User: What chemical problem does this site pose for a binder?

Expert: The target, a bacterial type I restriction modification DNA specificity domain-containing protein, offers mostly loops, rich in lysine, arginine and polar groups around an exposed phenylalanine. A binder must cover that ring while satisfying charges that water already serves well. The structures and outcomes here come from a structural model, so they are plausible but unverified by experiment.

User: The target sequence is: MGKWKECIIGDIGTVVGGATPSTKKIDNYENGTIAWITPKDLSNFSGRYISRGERNITETGLKSCSAQLMPKNSVLFTSRAPIGYVAIAENEVCTNQGFKSVVPNENTDFLFLYYLLKYNKENIENMGSGTTFKEVSGKTMREIVVKVPETIEEQHKIAEILGTIDDKIEENVKINKNLAA

The starting minibinder is: MKSIKEIFLEVAQPFVDEIEELQEKGKASDEEVEAFNKVFSIIDDDYSEEDAKKLLNELIEIIKNR

Structure prediction before any mutation:
Amino acid sequence: MGKWKECIIGDIGTVVGGATPSTKKIDNYENGTIAWITPKDLSNFSGRYISRGERNITETGLKSCSAQLMPKNSVLFTSRAPIGYVAIAENEVCTNQGFKSVVPNENTDFLFLYYLLKYNKENIENMGSGTTFKEVSGKTMREIVVKVPETIEEQHKIAEILGTIDDKIEENVKINKNLAA
Amino acid sequence: MKSIKEIFLEVAQPFVDEIEELQEKGKASDEEVEAFNKVFSIIDDDYSEEDAKKLLNELIEIIKNR
Repeated sequence: MGKWKECIIGDIGTVVGGATPSTKKIDNYENGTIAWITPKDLSNFSGRYISRGERNITETGLKSCSAQLMPKNSVLFTSRAPIGYVAIAENEVCTNQGFKSVVPNENTDFLFLYYLLKYNKENIENMGSGTTFKEVSGKTMREIVVKVPETIEEQHKIAEILGTIDDKIEENVKINKNLAA
Repeated sequence: MKSIKEIFLEVAQPFVDEIEELQEKGKASDEEVEAFNKVFSIIDDDYSEEDAKKLLNELIEIIKNR
């Protein structure tokens, strides 16, 4: 078993929030090709990877607000309404204000990060629920203490094990649906 | 006795919930969207009681003028 270290989320990636372009301005949305994810897009979502929202934005929309594009393999995490939906960006995306997502740094495996956030969601939610305004702030998200393997090689091994288990579960669900059809 | 920050958050919660709904319907005013974005900007890091008081007053004025 490899060595683990204690650090904060801010040490393993960059926390990125989101925004909503004005919906009164159709030019922000019509024919939008920039993936823009909301917590609603994840509410009935059963996979690990997401590529676009139900409604997406234009370059005009992106420039009109503080939403920031994140690269492929960024890990999306909902920070309110509700706290704790997690998904991996399959391509470049941005989000509305209901996320505090993490862009992994060079020393962090994105799939390991996905499982790290998924299995810490209750702890993260508890840190966001101690006030009247139930939300995980960017500061709170960055300062969450986690334990990670010291080497990226061990992160890969752990992520591969967990990913293989999820791949098998998803395959079995898909086979069962095909047989019942 | 509630602090100014606590009162601000109590007012901000229903305000942002309402504006999110109005935005889904295309009905939020520019002033409402601006205040909405300020709430998320201010709470995302450290903020002073003065910052909270200023935005609280802005939210109250918007609510009163409906």

The first round edits the binder with Q23E, K25E and I43L. What happens?

Expert: Gln23 touches the target's Thr20 and Thr23, Lys25 has no steady partner, and Ile43 rests on the target's Phe133. Predicted affinity is higher, and all three edits carry forward. Glu23 hydrogen-bonds to the side chain and backbone of Thr23, Leu43 stays on Phe133, and Glu25 remains free. Added negative charge may suit this basic site, though no edit is isolated.

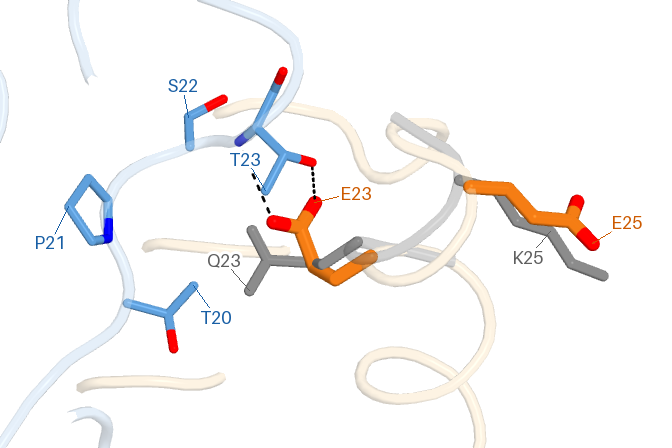
Q23E and K25E near target Thr20 and Thr23, with old side chains gray, new ones orange and target residues blue. These views use one predicted model apiece and draw its polar contacts as dashes; the text follows the consensus of the predictions, so the two can differ.

User: What about E20Y, S29E and F36L?

Expert: Glu20 pairs with the target's Arg80, Ser29 grazes its Lys24, and Phe36 leans on its Gln97. Predicted affinity is lower, so the edits are dropped. Tyr20 lies against Arg80, Glu29 pairs with Lys24, and Leu36 keeps Gln97. The new contacts may not repay the lost Arg80 salt bridge and Glu23's lost bonds to Thr23.

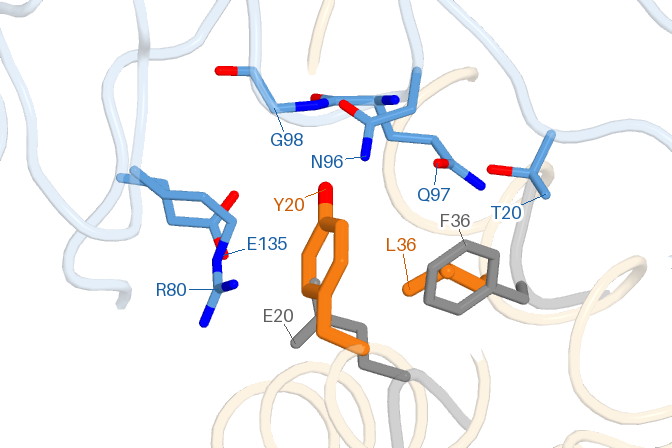
E20Y and F36L near target Arg80, Gln97 and Gly98.

User: And F36N alone?

Expert: This removes the second helix's ring from the target's Gln97. Predicted affinity is much higher, and Asn36 joins the best design so far. It hardly reaches Gln97, while the binder's Glu23 shifts toward target Thr20 and Arg55. Perhaps losing bulk lets the helices settle against these polar loops.

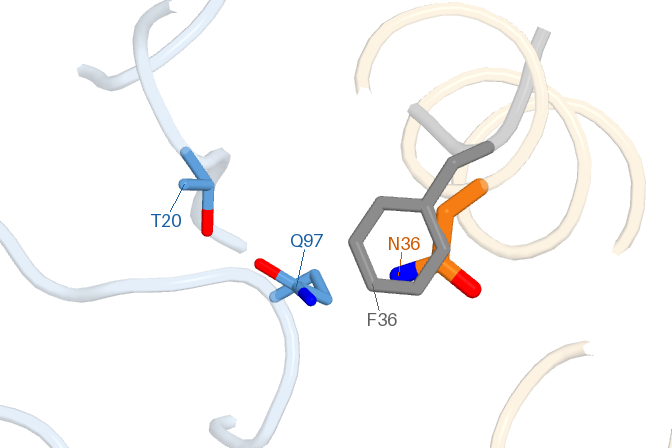
F36N beside target Thr20 and Gln97.

User: Next come L43T, D44S and D45N.

Expert: Leu43 covers the target's Phe133, while Asp44 and Asp45 pair with its Lys100 and Arg142. The trio gives much lower predicted affinity. Thr43 hydrogen-bonds to target Glu135, Ser44 keeps only backbone bonds, and Asn45 hydrogen-bonds to Arg142. Losing both salt bridges is the likely cost.

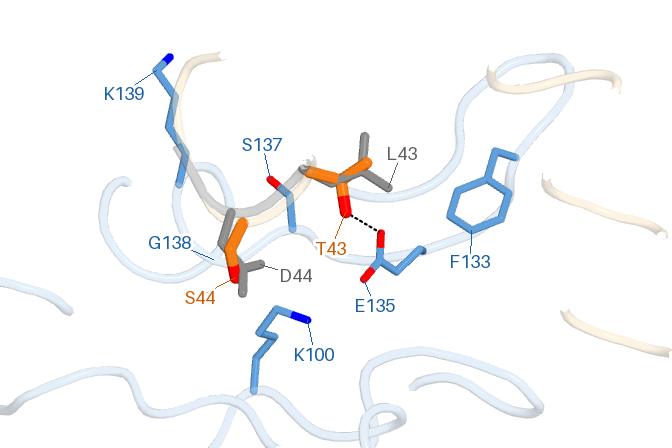
D44S and L43T near target Lys100, Phe133 and Glu135.

User: How do A28V, S29L and D44E fare?

Expert: Ala28's backbone bonds to the target's Thr23, Ser29 brushes its Lys24, and Asp44 binds its Lys100 and the Gly138 backbone. Predicted affinity falls sharply, with no reliable placement of the binder. Glutamate keeps the charge but may overreach, or the bulkier loop may interfere.

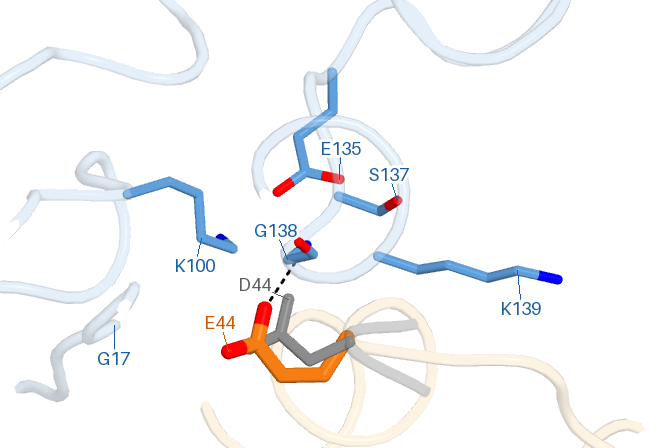
D44E near target Lys100, Gly138 and Lys139.

User: What of L9Q, E24A, F40A and L43I?

Expert: Leu9, Phe40 and Leu43 surround the target's Phe133, and Glu24 touches its Lys40. Much lower predicted affinity follows, and the binding mode is uncertain. Stripping nonpolar surface from positions 9 and 40 plausibly uncovers Phe133.

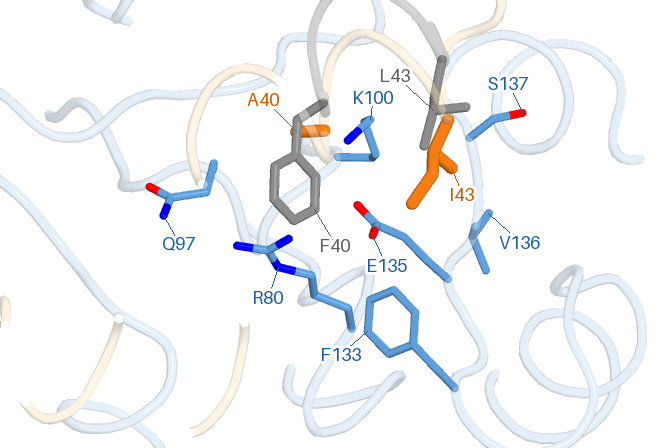
F40A and L43I around target Arg80, Gln97 and Phe133.

User: What does Q13M do?

Expert: Gln13, in the first helix, lies against the target's Phe133. With methionine, predicted affinity is much lower. Met13 finds no lasting contact, and the binder's Leu9 and Glu10 let go of the Thr132–Phe133 loop. A nonpolar tip may fit poorly near the target's Arg80 and Lys134.

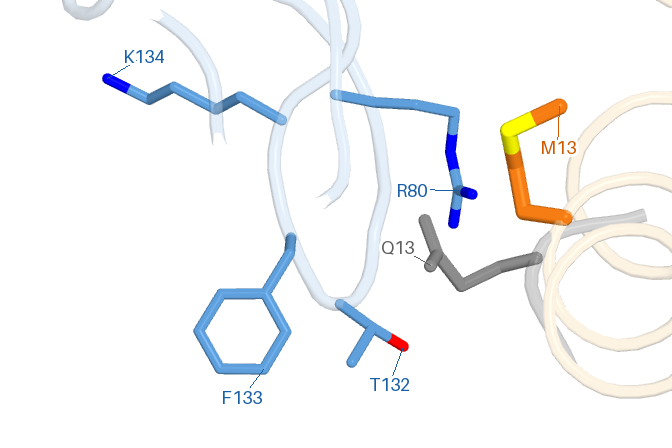
Q13M near target Arg80, Phe133 and Lys134.

User: And Q13D?

Expert: The same glutamine on the target's Phe133 becomes an acid. Predicted affinity is essentially unchanged, so Gln13 stays. Asp13 keeps Phe133 and forms salt bridges with target Arg80 and Lys134, but the binder's Glu20 loses Arg80, which may cancel the gain.

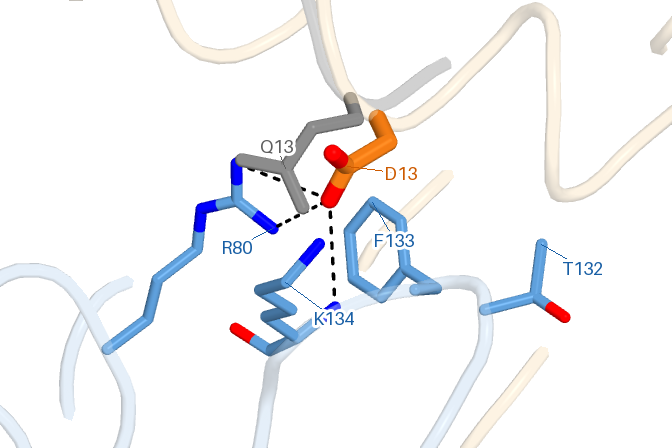
Q13D near target Arg80, Phe133 and Lys134.

User: What about E20D, K27E and L43Q?

Expert: Glu20 binds the target's Arg80 and Gln97, Lys27 skims its Thr23 and Lys24, and Leu43 meets its Phe133. Predicted affinity drops far, and no dependable complex emerges. A shorter acid or an amide against the ring could be responsible.

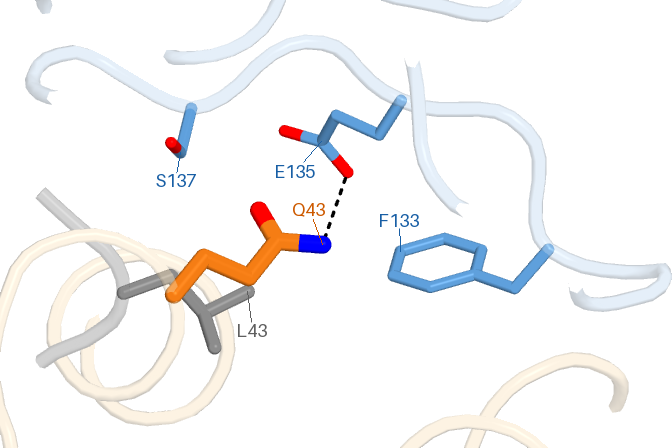
L43Q near target Phe133 and Glu135.

User: Then E20Q, N36D, N37Q and D44E?

Expert: Glu20 and Asp44 pair with the target's Arg80 and Lys100, Asn36 borders its Gln97, and Asn37 bonds to its Thr20 backbone. These modest edits leave predicted affinity much lower and the docking unresolved. Lengthening residues 37 and 44 may misplace their hydrogen bonds.

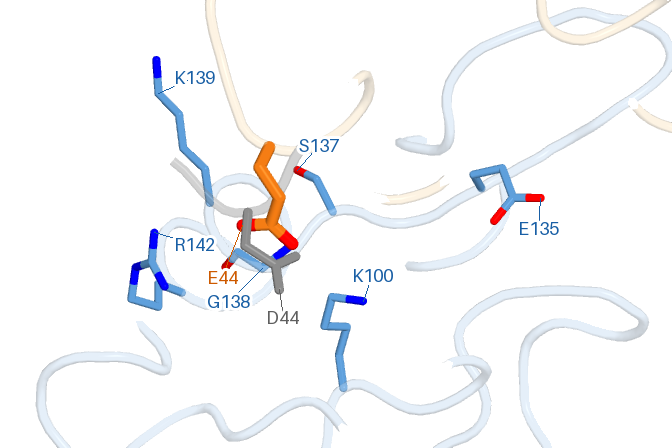
D44E near target Lys100, Gly138 and Arg142.

User: How about Q13W, E20Y, N37Y and L43D?

Expert: Gln13 and Leu43 flank the target's Phe133, Glu20 holds its Arg80, and Asn37 meets its Ala19 and Thr20. Predicted affinity is far lower, without a trustworthy structure. The rings may crowd the interface, and Asp43 could repel target Glu135.

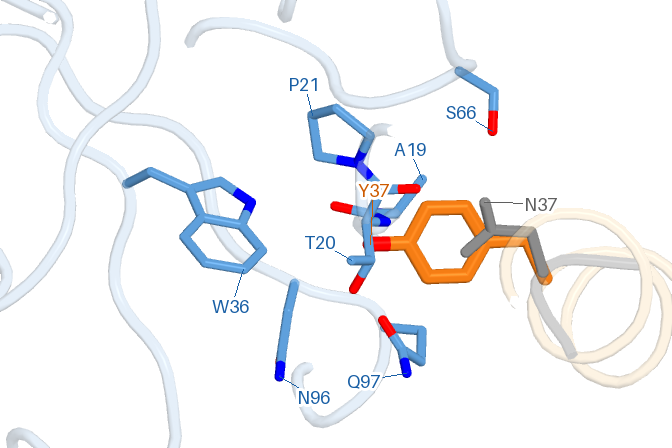
N37Y near target Ala19, Thr20 and Gln97, with the variant laid onto the earlier design's pose.

User: What happens with Q13D, E20F, E24D and L43T?

Expert: Gln13 and Leu43 touch the target's Phe133, Glu20 its Arg80 and Gln97, and Glu24 its Lys40. Predicted affinity is higher, making this the best design so far. Asp13 bridges Arg80 and Lys134, Phe20 settles on Gln97, and Asp24 and Thr43 keep the old partners. The binder's Asn37 also gains a bond to Gln97. Asp13 alone makes no difference, so it may help by taking over Arg80 and freeing position 20 for a ring.

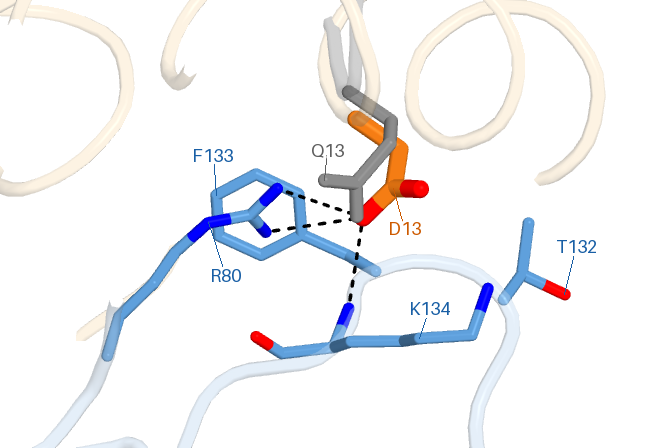
Q13D among target Arg80, Phe133 and Lys134.

User: From there, what do D13N, F20E, G26E and N36L do?

Expert: Asp13 holds the target's Arg80 and Lys134, Phe20 and Asn36 adjoin its Gln97, and Gly26 lightly touches its Thr23, Lys24 and Arg55. The result is much lower predicted affinity and no settled arrangement. Neutralizing Asp13 or enlarging position 36 might explain it.

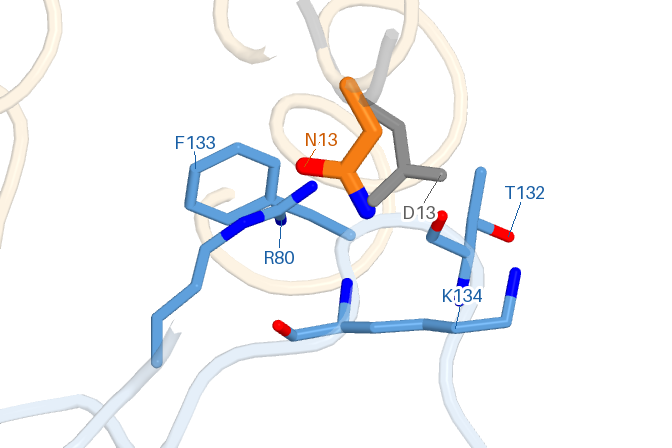
D13N near target Arg80 and Lys134, with the variant laid onto the earlier design's pose.

User: And D17E, D24E and N36L?

Expert: Asp17 pairs with the target's Arg80, Asp24 touches its Lys40, and Asn36 just reaches its Gln97. Predicted affinity is much lower. Both acids keep their partners and Leu36 presses on Gln97, but the binder's Glu23 trades its hydrogen bonds to target Thr20 and Gln97 for a salt bridge with Arg55. This fits bulk at 36 being unwelcome, without proving it.

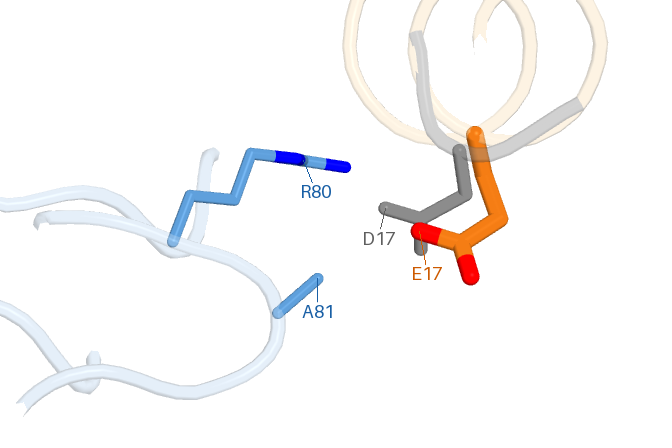
D17E beside target Arg80 and Ala81.

User: What of E23F, A28V and D45N?

Expert: Glu23 bonds to the target's Thr20 and Gln97, Ala28 to its Thr23, and Asp45 to its Arg142. Here predicted affinity falls steeply, and the binder's position is unclear. Phenylalanine cannot replace the carboxylate's hydrogen bonds, nor asparagine the salt bridge, so either loss could matter.

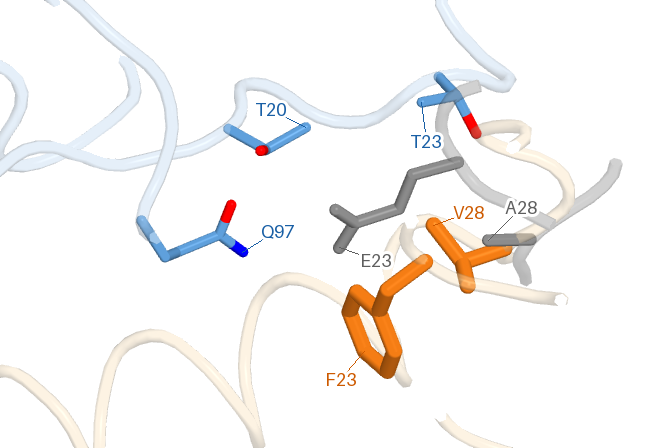
E23F and A28V near target Thr20, Thr23 and Gln97, with the variant laid onto the earlier design's pose.

User: How do D13S, D17L, F20Y and F40L turn out?

Expert: Asp13 and Asp17 share the target's Arg80, Phe20 covers its Gln97, and Phe40 spans both, plus its Phe133 and Glu135. Predicted affinity is far lower, with no convincing fit. Arg80 probably suffers from losing its acidic partners as the central ring also goes.

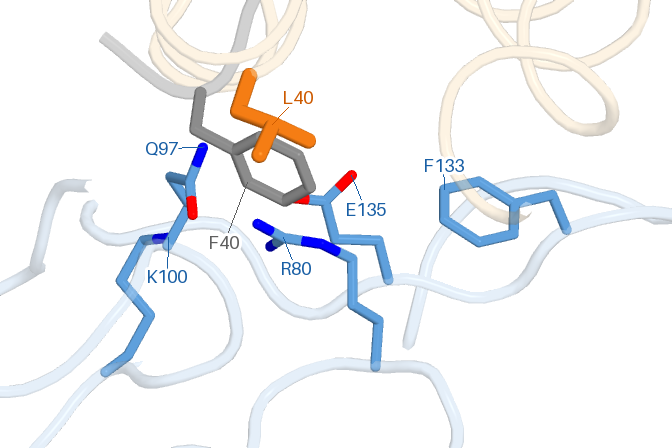
F40L among target Arg80, Gln97 and Phe133.

User: What about D24E, A28N and D30N?

Expert: Asp24 touches the target's Lys40, Ala28 bonds to its Thr23, and Asp30 to its Ser22. Again, predicted affinity is much lower. None of the replacements holds a steady contact, and the binder's Asn37 loses target Gln97, suggesting that this end of the binder loosens.

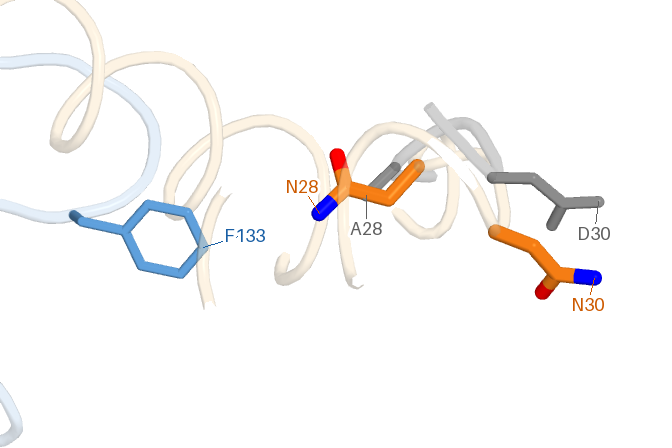
D30N and A28N with target Phe133 drawn, the old binder laid onto the new pose.

User: Which design is best overall?

Expert: The one from round twelve, with much higher predicted affinity than the start and a confidently modelled interface. It carries Q13D, E20F, Q23E, E24D, K25E, F36N and I43T: MKSIKEIFLEVADPFVDEIFELEDEGKASDEEVEANNKVFSITDDDYSEEDAKKLLNELIEIIKNR

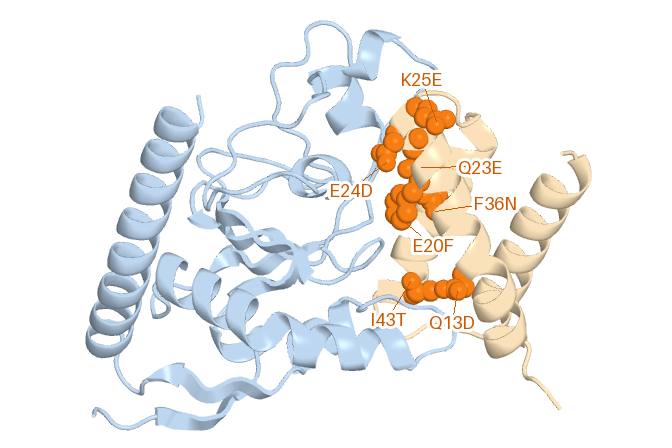
The whole final complex, with the target pale blue, the binder pale orange and side chains that differ from the start as orange spheres.

User: So what does this target want from a binder?

Expert: The predictions favor enclosing the target's Phe133 with the binder's Leu9, Ala12, Val16, Val39 and Phe40, with leucine or threonine at 43. They favor short acids facing the target's basic residues: Asp13 and Asp17 for Arg80, Asp13 also for Lys134, Asp44 for Lys100, Asp45 for Arg142 and Asp46 for Lys139. Around the target's Thr20 and Gln97, they favor hydrogen bonds from Glu23 and Asn37, a small neutral Asn36, and phenylalanine at 20 when Asp13 is present.

They disfavor methionine at 13 and a ring at 36. Less certainly, since these edits come in groups, they disfavor neutralizing or lengthening the aspartates, shrinking Phe40 and enlarging Ala28.